# A helical minibinder on a calponin-homology domain

The binder covered a largely hydrophobic surface, formed by helices and loops, on a calponin-homology (CH) domain-containing protein from Panagrolaimus sp. PS1159. The starting design had 74 residues and met this surface mainly with its second helix.

Target sequence: MEHEVINWIETITRKFAPKENAIGEWLKDGTILCQILDTVYPGSLKAKINTKKSQFSAAENITNFLESAKNVGIDESNLFELSDLLDEKDIGKIIKTLAYLKENVKIIIPIQFI

Starting binder: MLTEEEVKQLIIMIIITKIIIKILKYKIKNGKLSKKEKKELKILIKRLQYTIYIYIEEIKKYLREKAEEEKKNN

All structures and binding effects described here were predicted, and none was measured. Each trial was made from the best design so far and compared with it.

## Glu6Leu and Leu10Glu

Glu6Leu with Leu10Glu, both in the binder's first helix, was predicted to be severely damaging. Glu6 had grazed target Ile114 and Leu10 had rested against it, but the variant could not be placed reliably. A charge beside that hydrophobic residue may have been costly.

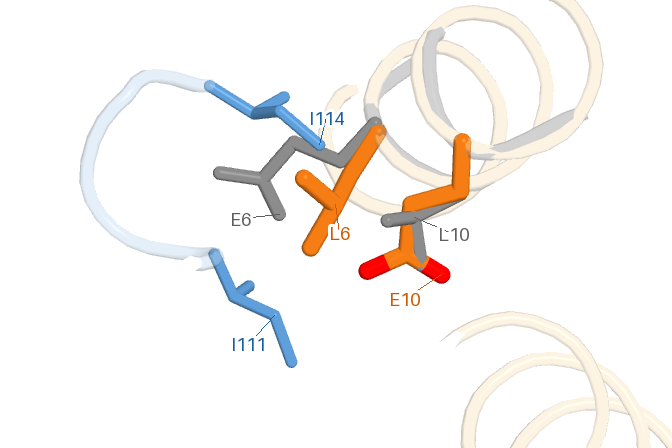
Leu10Glu and Glu6Leu near target Ile111 and Ile114, overlaid on the earlier pose, with old side chains gray, new ones orange and target residues blue. In every panel, a dashed line is a polar contact in that particular model; the discussion ignores those that don't recur across predictions.

## Glu6Ile and Tyr50Met

The design carrying Glu6Ile and Tyr50Met ranked far lower, with no dependable binding position. In the second helix, Tyr50 had hydrogen-bonded to target Trp8 and touched Val40 and Val105. Methionine lacks both ring and hydroxyl, a likelier liability than the change at peripheral Glu6.

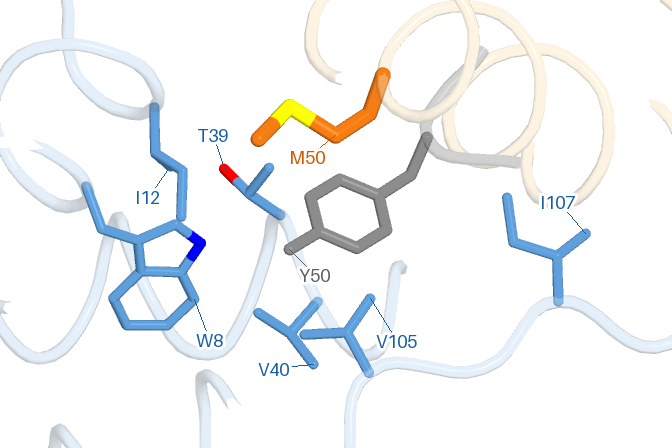
Tyr50Met among target Trp8, Ile12, Thr39, Val40, Val105 and Ile107.

## Leu10Phe and Leu48Phe

The calculation strongly disfavored Leu10Phe with Leu48Phe. The leucines, one on each helix, had contacted target Ile114 and Ile108, respectively. The variant's placement was uncertain, perhaps because one or both rings were too bulky.

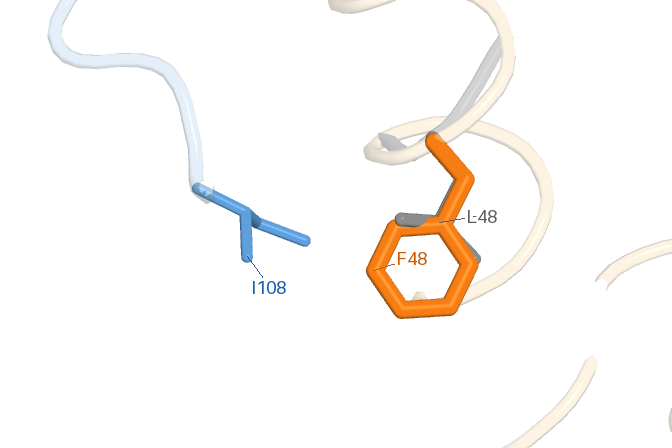
Leu48Phe beside target Ile108, overlaid on the earlier pose.

## Leu10Met and Thr17Val

Leu10Met and Thr17Val, in the first helix, were predicted to be tolerated, with essentially no change in rank. Met10 touched target Ile111 instead of Ile114, Val17 brushed Ile109 where threonine had made no lasting contact, and binder Tyr55 reached Ile107. Flexible, nonpolar methionine apparently suited this edge, but the pair was not kept.

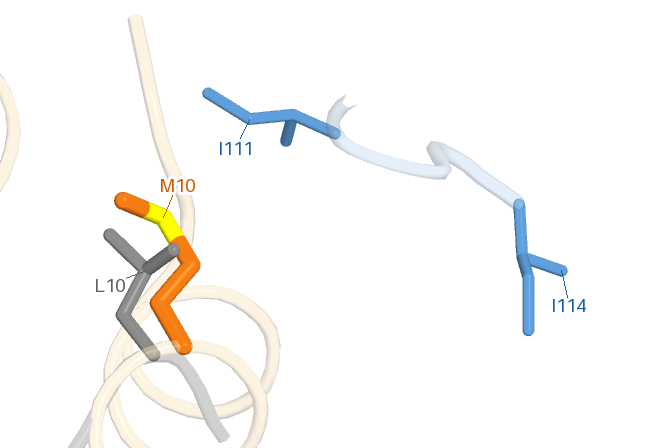
Leu10Met near target Ile111 and Ile114.

## Leu44Met and Glu58Leu

With Leu44Met and Glu58Leu in the second helix, the modelled interaction became much weaker and lost any clear geometry. Leu44 had only skimmed target Ile108, while Glu58 had lain against Ile111. These contacts did not explain why two nonpolar replacements fared so poorly.

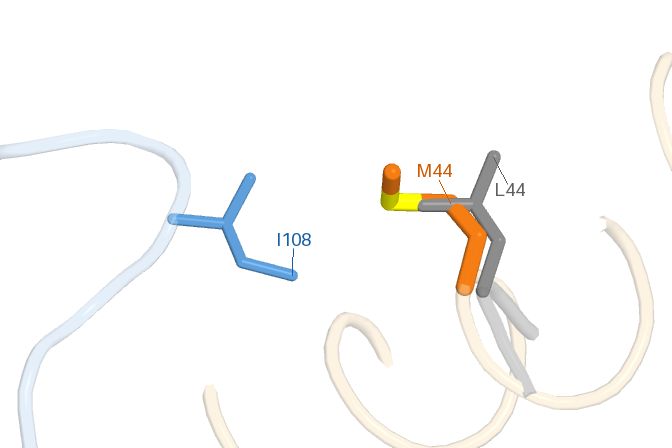
Leu44Met beside target Ile108.

## Tyr50Phe and Tyr53Gln

Tyr50Phe with Tyr53Gln ranked far lower and gave no trustworthy complex. Phenylalanine kept the ring at position 50 but could not hydrogen-bond to target Trp8. Glutamine removed the ring that, a helical turn away, had covered Trp8 and Ile12. Either loss could have mattered.

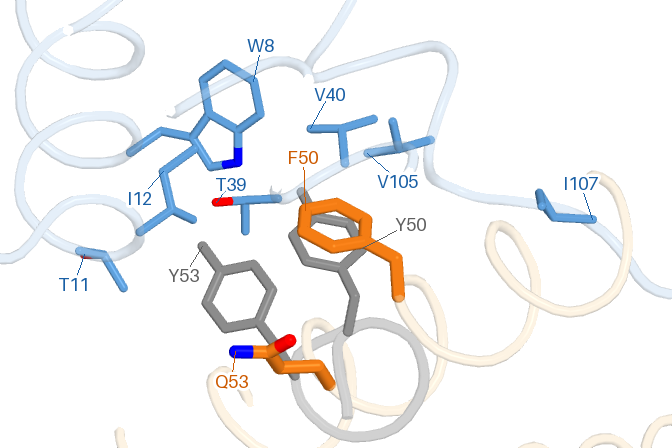
Tyr50Phe and Tyr53Gln with target Trp8, Thr11, Ile12, Thr39, Val40, Val105 and Ile107.

## Tyr53His and Tyr55Phe

Combining Tyr53His and Tyr55Phe was predicted to be very damaging, and the binder's position became uncertain. Histidine offered target Trp8 and Ile12 a smaller, more polar ring. Binder Tyr55 had touched Ile111 and hydrogen-bonded to the backbone of Ile109, a bond that phenylalanine's side chain cannot make. The two effects could not be separated.

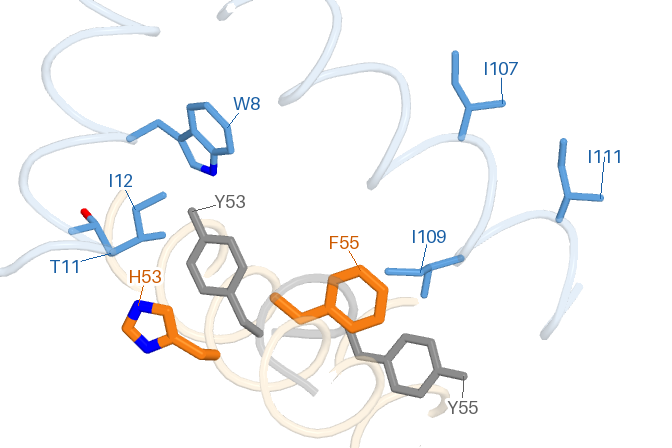
Tyr55Phe and Tyr53His with target Trp8, Thr11, Ile12, Ile107, Ile109 and Ile111.

## Arg47Gln and Glu57Phe

Arg47Gln with Glu57Phe, both in the second helix, ranked higher and became the best design so far. Glu57 had made no stable contact, whereas Phe57 lay against target Glu4, Asn7, Trp8, Thr11 and Lys102. Gln47 retained the arginine's contact with Ile108 but not Pro42.

Elsewhere, binder Leu10 reached Ile111 and Tyr50 traded Val105 for Ile12 and Ile107, while Ile43 left Pro42 and Tyr53 left Trp8. A ring covering tryptophan and the nonpolar parts of its polar neighbors plausibly explained the gain, although neither mutation was tested alone.

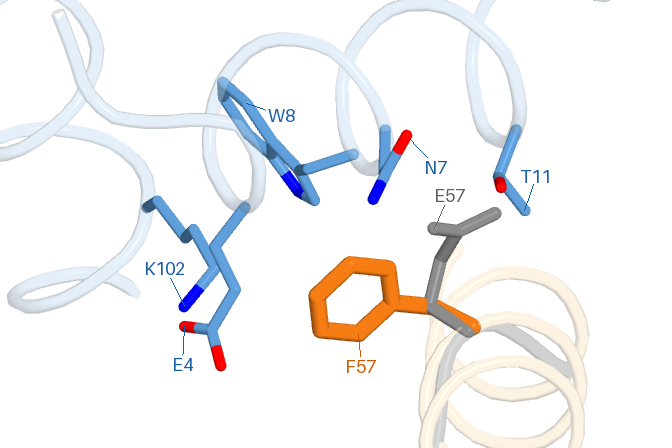
Glu57Phe among target Glu4, Asn7, Trp8, Thr11 and Lys102, with the old binder overlaid on the new pose.

## Glu58Ile and Arg64Glu

Glu58Ile with Arg64Glu was heavily disfavored by the calculation, which found no convincing arrangement. Late in the second helix, Glu58 had touched target Ile111 and Arg64 had touched Asn7. Isoleucine is less suited to helices than glutamate, and the charge reversal may have been unwelcome near target Glu4.

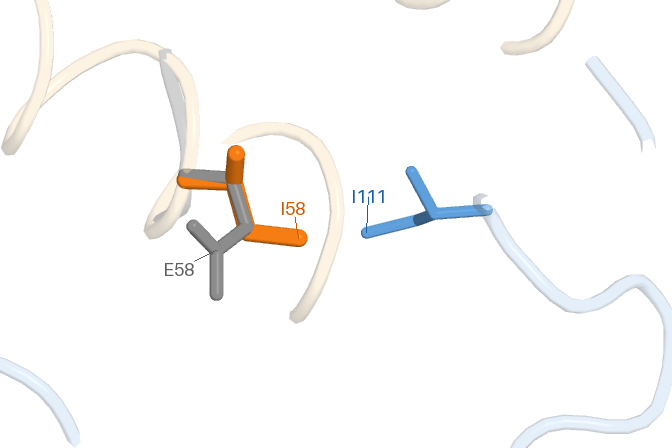
Glu58Ile beside target Ile111, overlaid on the earlier pose.

## Tyr53Asp and Lys61Gln

Tyr53Asp and Lys61Gln left the modelled interaction about as strong as before and were not carried forward. Asp53 kept target Ile12, lost Thr39 and formed a salt bridge with Arg14. Gln61 gave up the lysine's salt bridge to Glu4 and scarcely reached it, so one ion pair may have offset the other.

Binder Met13 and Thr17 gained target Pro110, and Leu44 gained Phe113. Meanwhile, Leu10 left Ile111, Met13 left Ile114, and Tyr55 lost its hydrogen bond to Ile109.

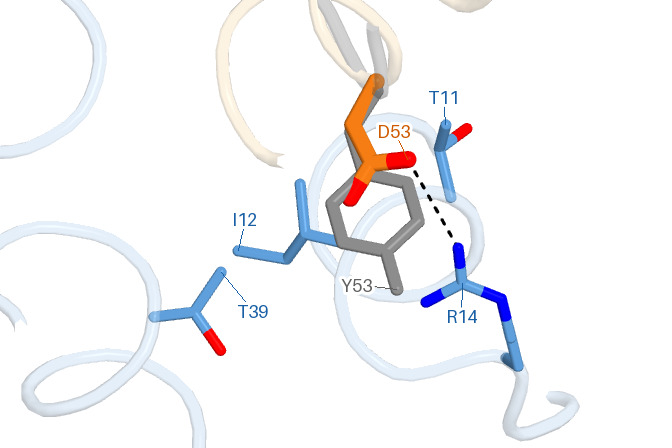
Tyr53Asp with target Thr11, Ile12, Arg14 and Thr39.

## Tyr55Val and Phe57Asp

The modelled interaction weakened sharply with Tyr55Val and Phe57Asp, leaving no credible placement. Valine was probably too short to replace Tyr55 against target Ile107, Ile109, Ile111 and Ile114. Aspartate removed the ring from Trp8 and presumably brought a negative charge near Glu4.

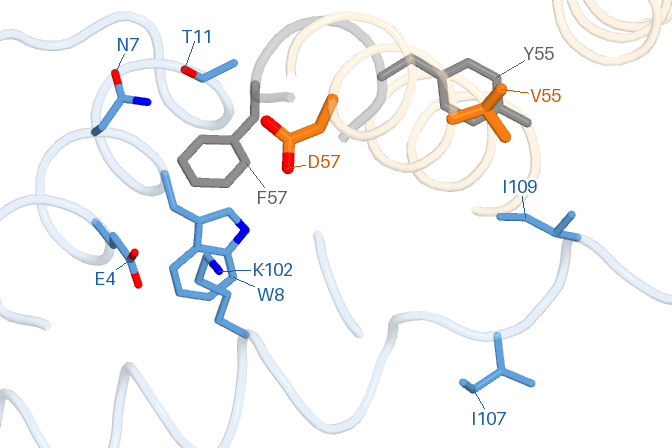
Phe57Asp and Tyr55Val with target Glu4, Asn7, Trp8, Thr11, Lys102, Ile107 and Ile109.

## Gln47Glu and Arg64Ile

Gln47Glu with Arg64Ile ranked far lower, and the complex was poorly defined. Gln47 had touched target Ile108, where a carboxylate might be costly to shield from water. Isoleucine at position 64 lacked the length of the arginine that had reached Asn7.

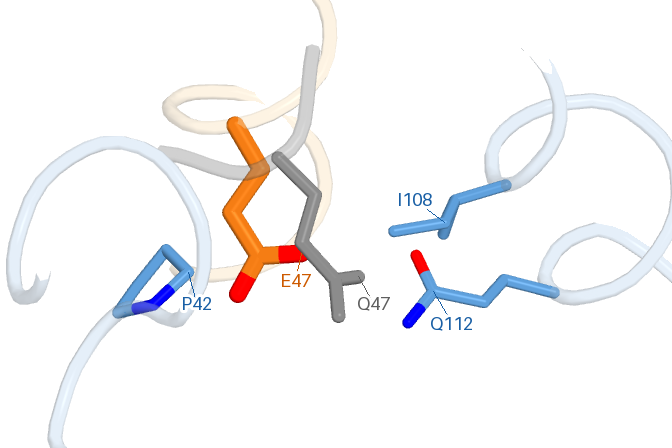
Gln47Glu near target Pro42, Ile108 and Gln112.

## Lys46Arg and Tyr53Leu

Lys46Arg with Tyr53Leu, both in the second helix, was predicted to be advantageous and became the best design so far. Lys46 had simply touched target Pro42. Arg46 kept that contact and added a salt bridge to Asp38 and a hydrogen bond to its backbone, as arginine's branched, donor-rich tip allows.

Leu53 stayed against Ile12 but lost Thr39. Binder Thr51 gained a hydrogen bond to the Ile108 backbone, while Tyr50 left Ile12 and Tyr55 left Ile107. The new polar bonds probably helped, though leucine may have shared the credit.

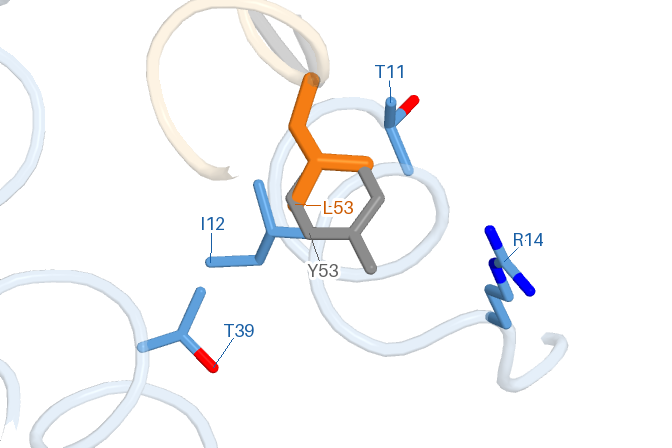
Tyr53Leu with target Thr11, Ile12, Arg14 and Thr39.

## Met13Leu and Lys61Tyr

The calculation strongly disfavored Met13Leu with Lys61Tyr. From the first helix, Met13 had spanned target Ile109 and Ile114, but leucine only grazed Pro110, and binder Tyr55 also lost Ile114. Tyr61 made no lasting contact in place of the Glu4 salt bridge. Losing that bridge had been tolerated alongside Asp53, which cast some suspicion on the shorter reach of Leu13.

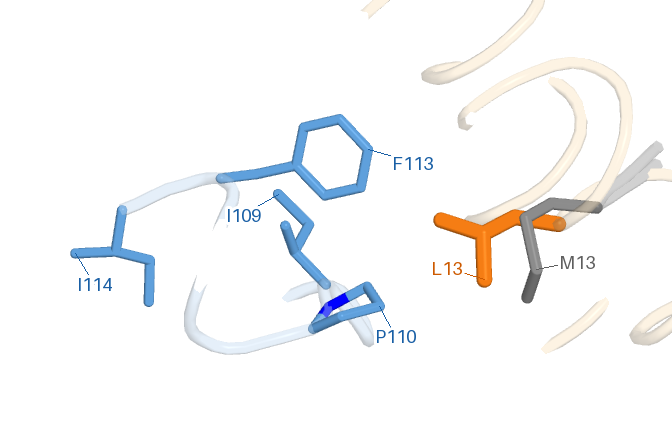
Met13Leu near target Ile109, Pro110, Phe113 and Ile114.

## Ile56Leu and Glu58Arg

Ile56Leu and Glu58Arg, in the second helix, were predicted to be highly damaging. Leu56 lost the isoleucine's contact with target Thr11, and Arg58 brushed Ile107 instead of resting on Ile111. The binder shifted, separating its Gln9 from Ile114 and its Met13 from Ile109 and Ile114. The cost thus seemed to extend to the other helix.

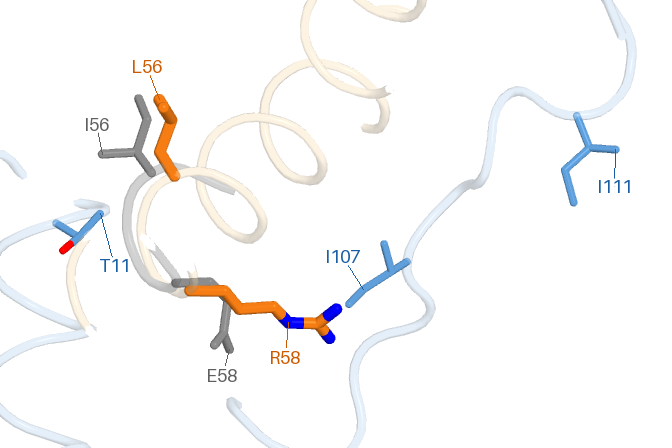
Glu58Arg and Ile56Leu with target Thr11, Ile107 and Ile111.

## Arg46Val and Leu48Thr

Arg46Val with Leu48Thr ranked far lower, without a reliable bound position. Valine could not reproduce the arginine's bonds to target Asp38, and threonine offered Ile108 less hydrophobic surface than leucine. Both are also branched close to the backbone, which may have destabilized the second helix.

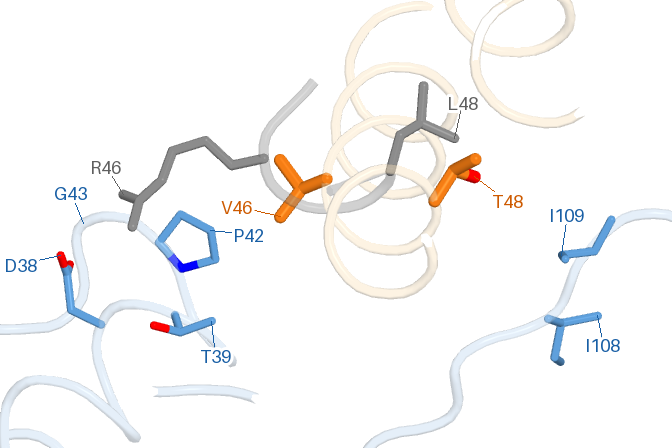
Arg46Val and Leu48Thr with target Asp38, Thr39, Pro42, Gly43, Ile108 and Ile109.

## Arg46Ile and Arg64Tyr

Arg46Ile and Arg64Tyr made the modelled interaction far weaker and its geometry doubtful. Isoleucine could not form the salt bridge with target Asp38, while tyrosine replaced the flexible arginine beside Asn7. Removing two positive charges that faced a surface bearing Asp38 and Glu4 may have contributed.

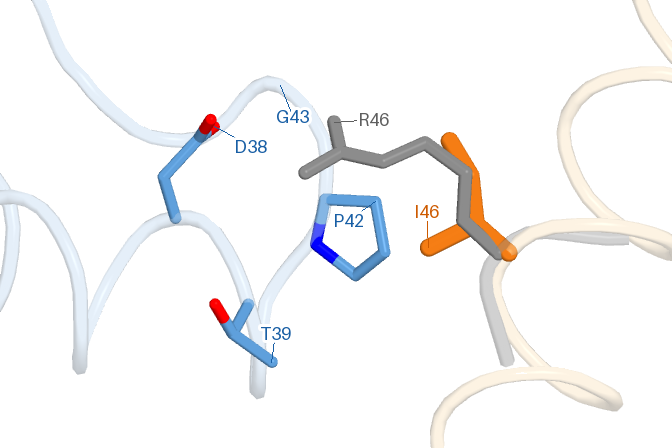
Arg46Ile near target Asp38, Thr39, Pro42 and Gly43.

## The resulting design

The best design overall carried Lys46Arg, Arg47Gln, Tyr53Leu and Glu57Phe. It ranked far higher than the start, and its interface was predicted with confidence.

Final binder: MLTEEEVKQLIIMIIITKIIIKILKYKIKNGKLSKKEKKELKILIRQLQYTILIYIFEIKKYLREKAEEEKKNN

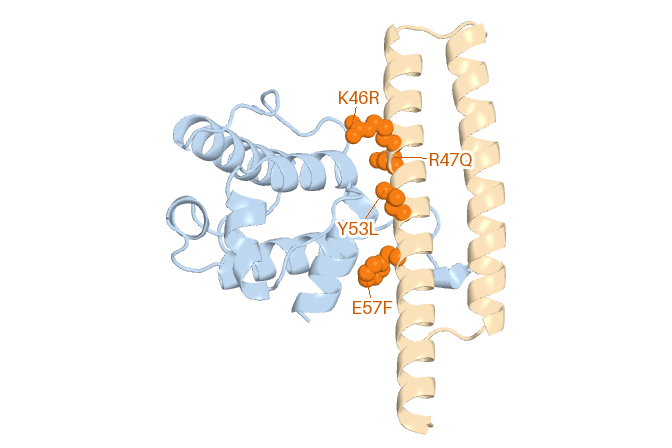
The final complex, with the target pale blue, the binder pale orange and side chains that differ from the start as orange spheres.

## What the target wants from a binder

The predictions favored a hydrophobic core with polar anchors around it, though paired mutations left each position's share uncertain. On the binder, this meant an aromatic ring at 57 over target Trp8 and its neighbors, arginine at 46 for Asp38, and Tyr50 hydrogen-bonded to Trp8. Binder Met13, Leu48, Thr51, Ile54 and Tyr55 covered the target's isoleucine-rich stretch from Ile107 to Ile114, with Thr51 and Tyr55 also bonding to its backbone.

Binder position 53 needed no ring in the later designs, where leucine or aspartate still touched target Ile12. Position 10 accepted leucine or methionine, and the favored design had neutral glutamine at 47 and Lys61 paired with target Glu4.

The calculations argued against variants with branched nonpolar residues at binder position 46, acidic residues at 10, 47 or 57, or phenylalanine at 10 and 48. Every pair that replaced Met13, Leu48, Tyr50, Tyr55, Ile56, Glu58 or Arg64 also ranked far lower, so the predictions favored keeping these residues, even over similar substitutes.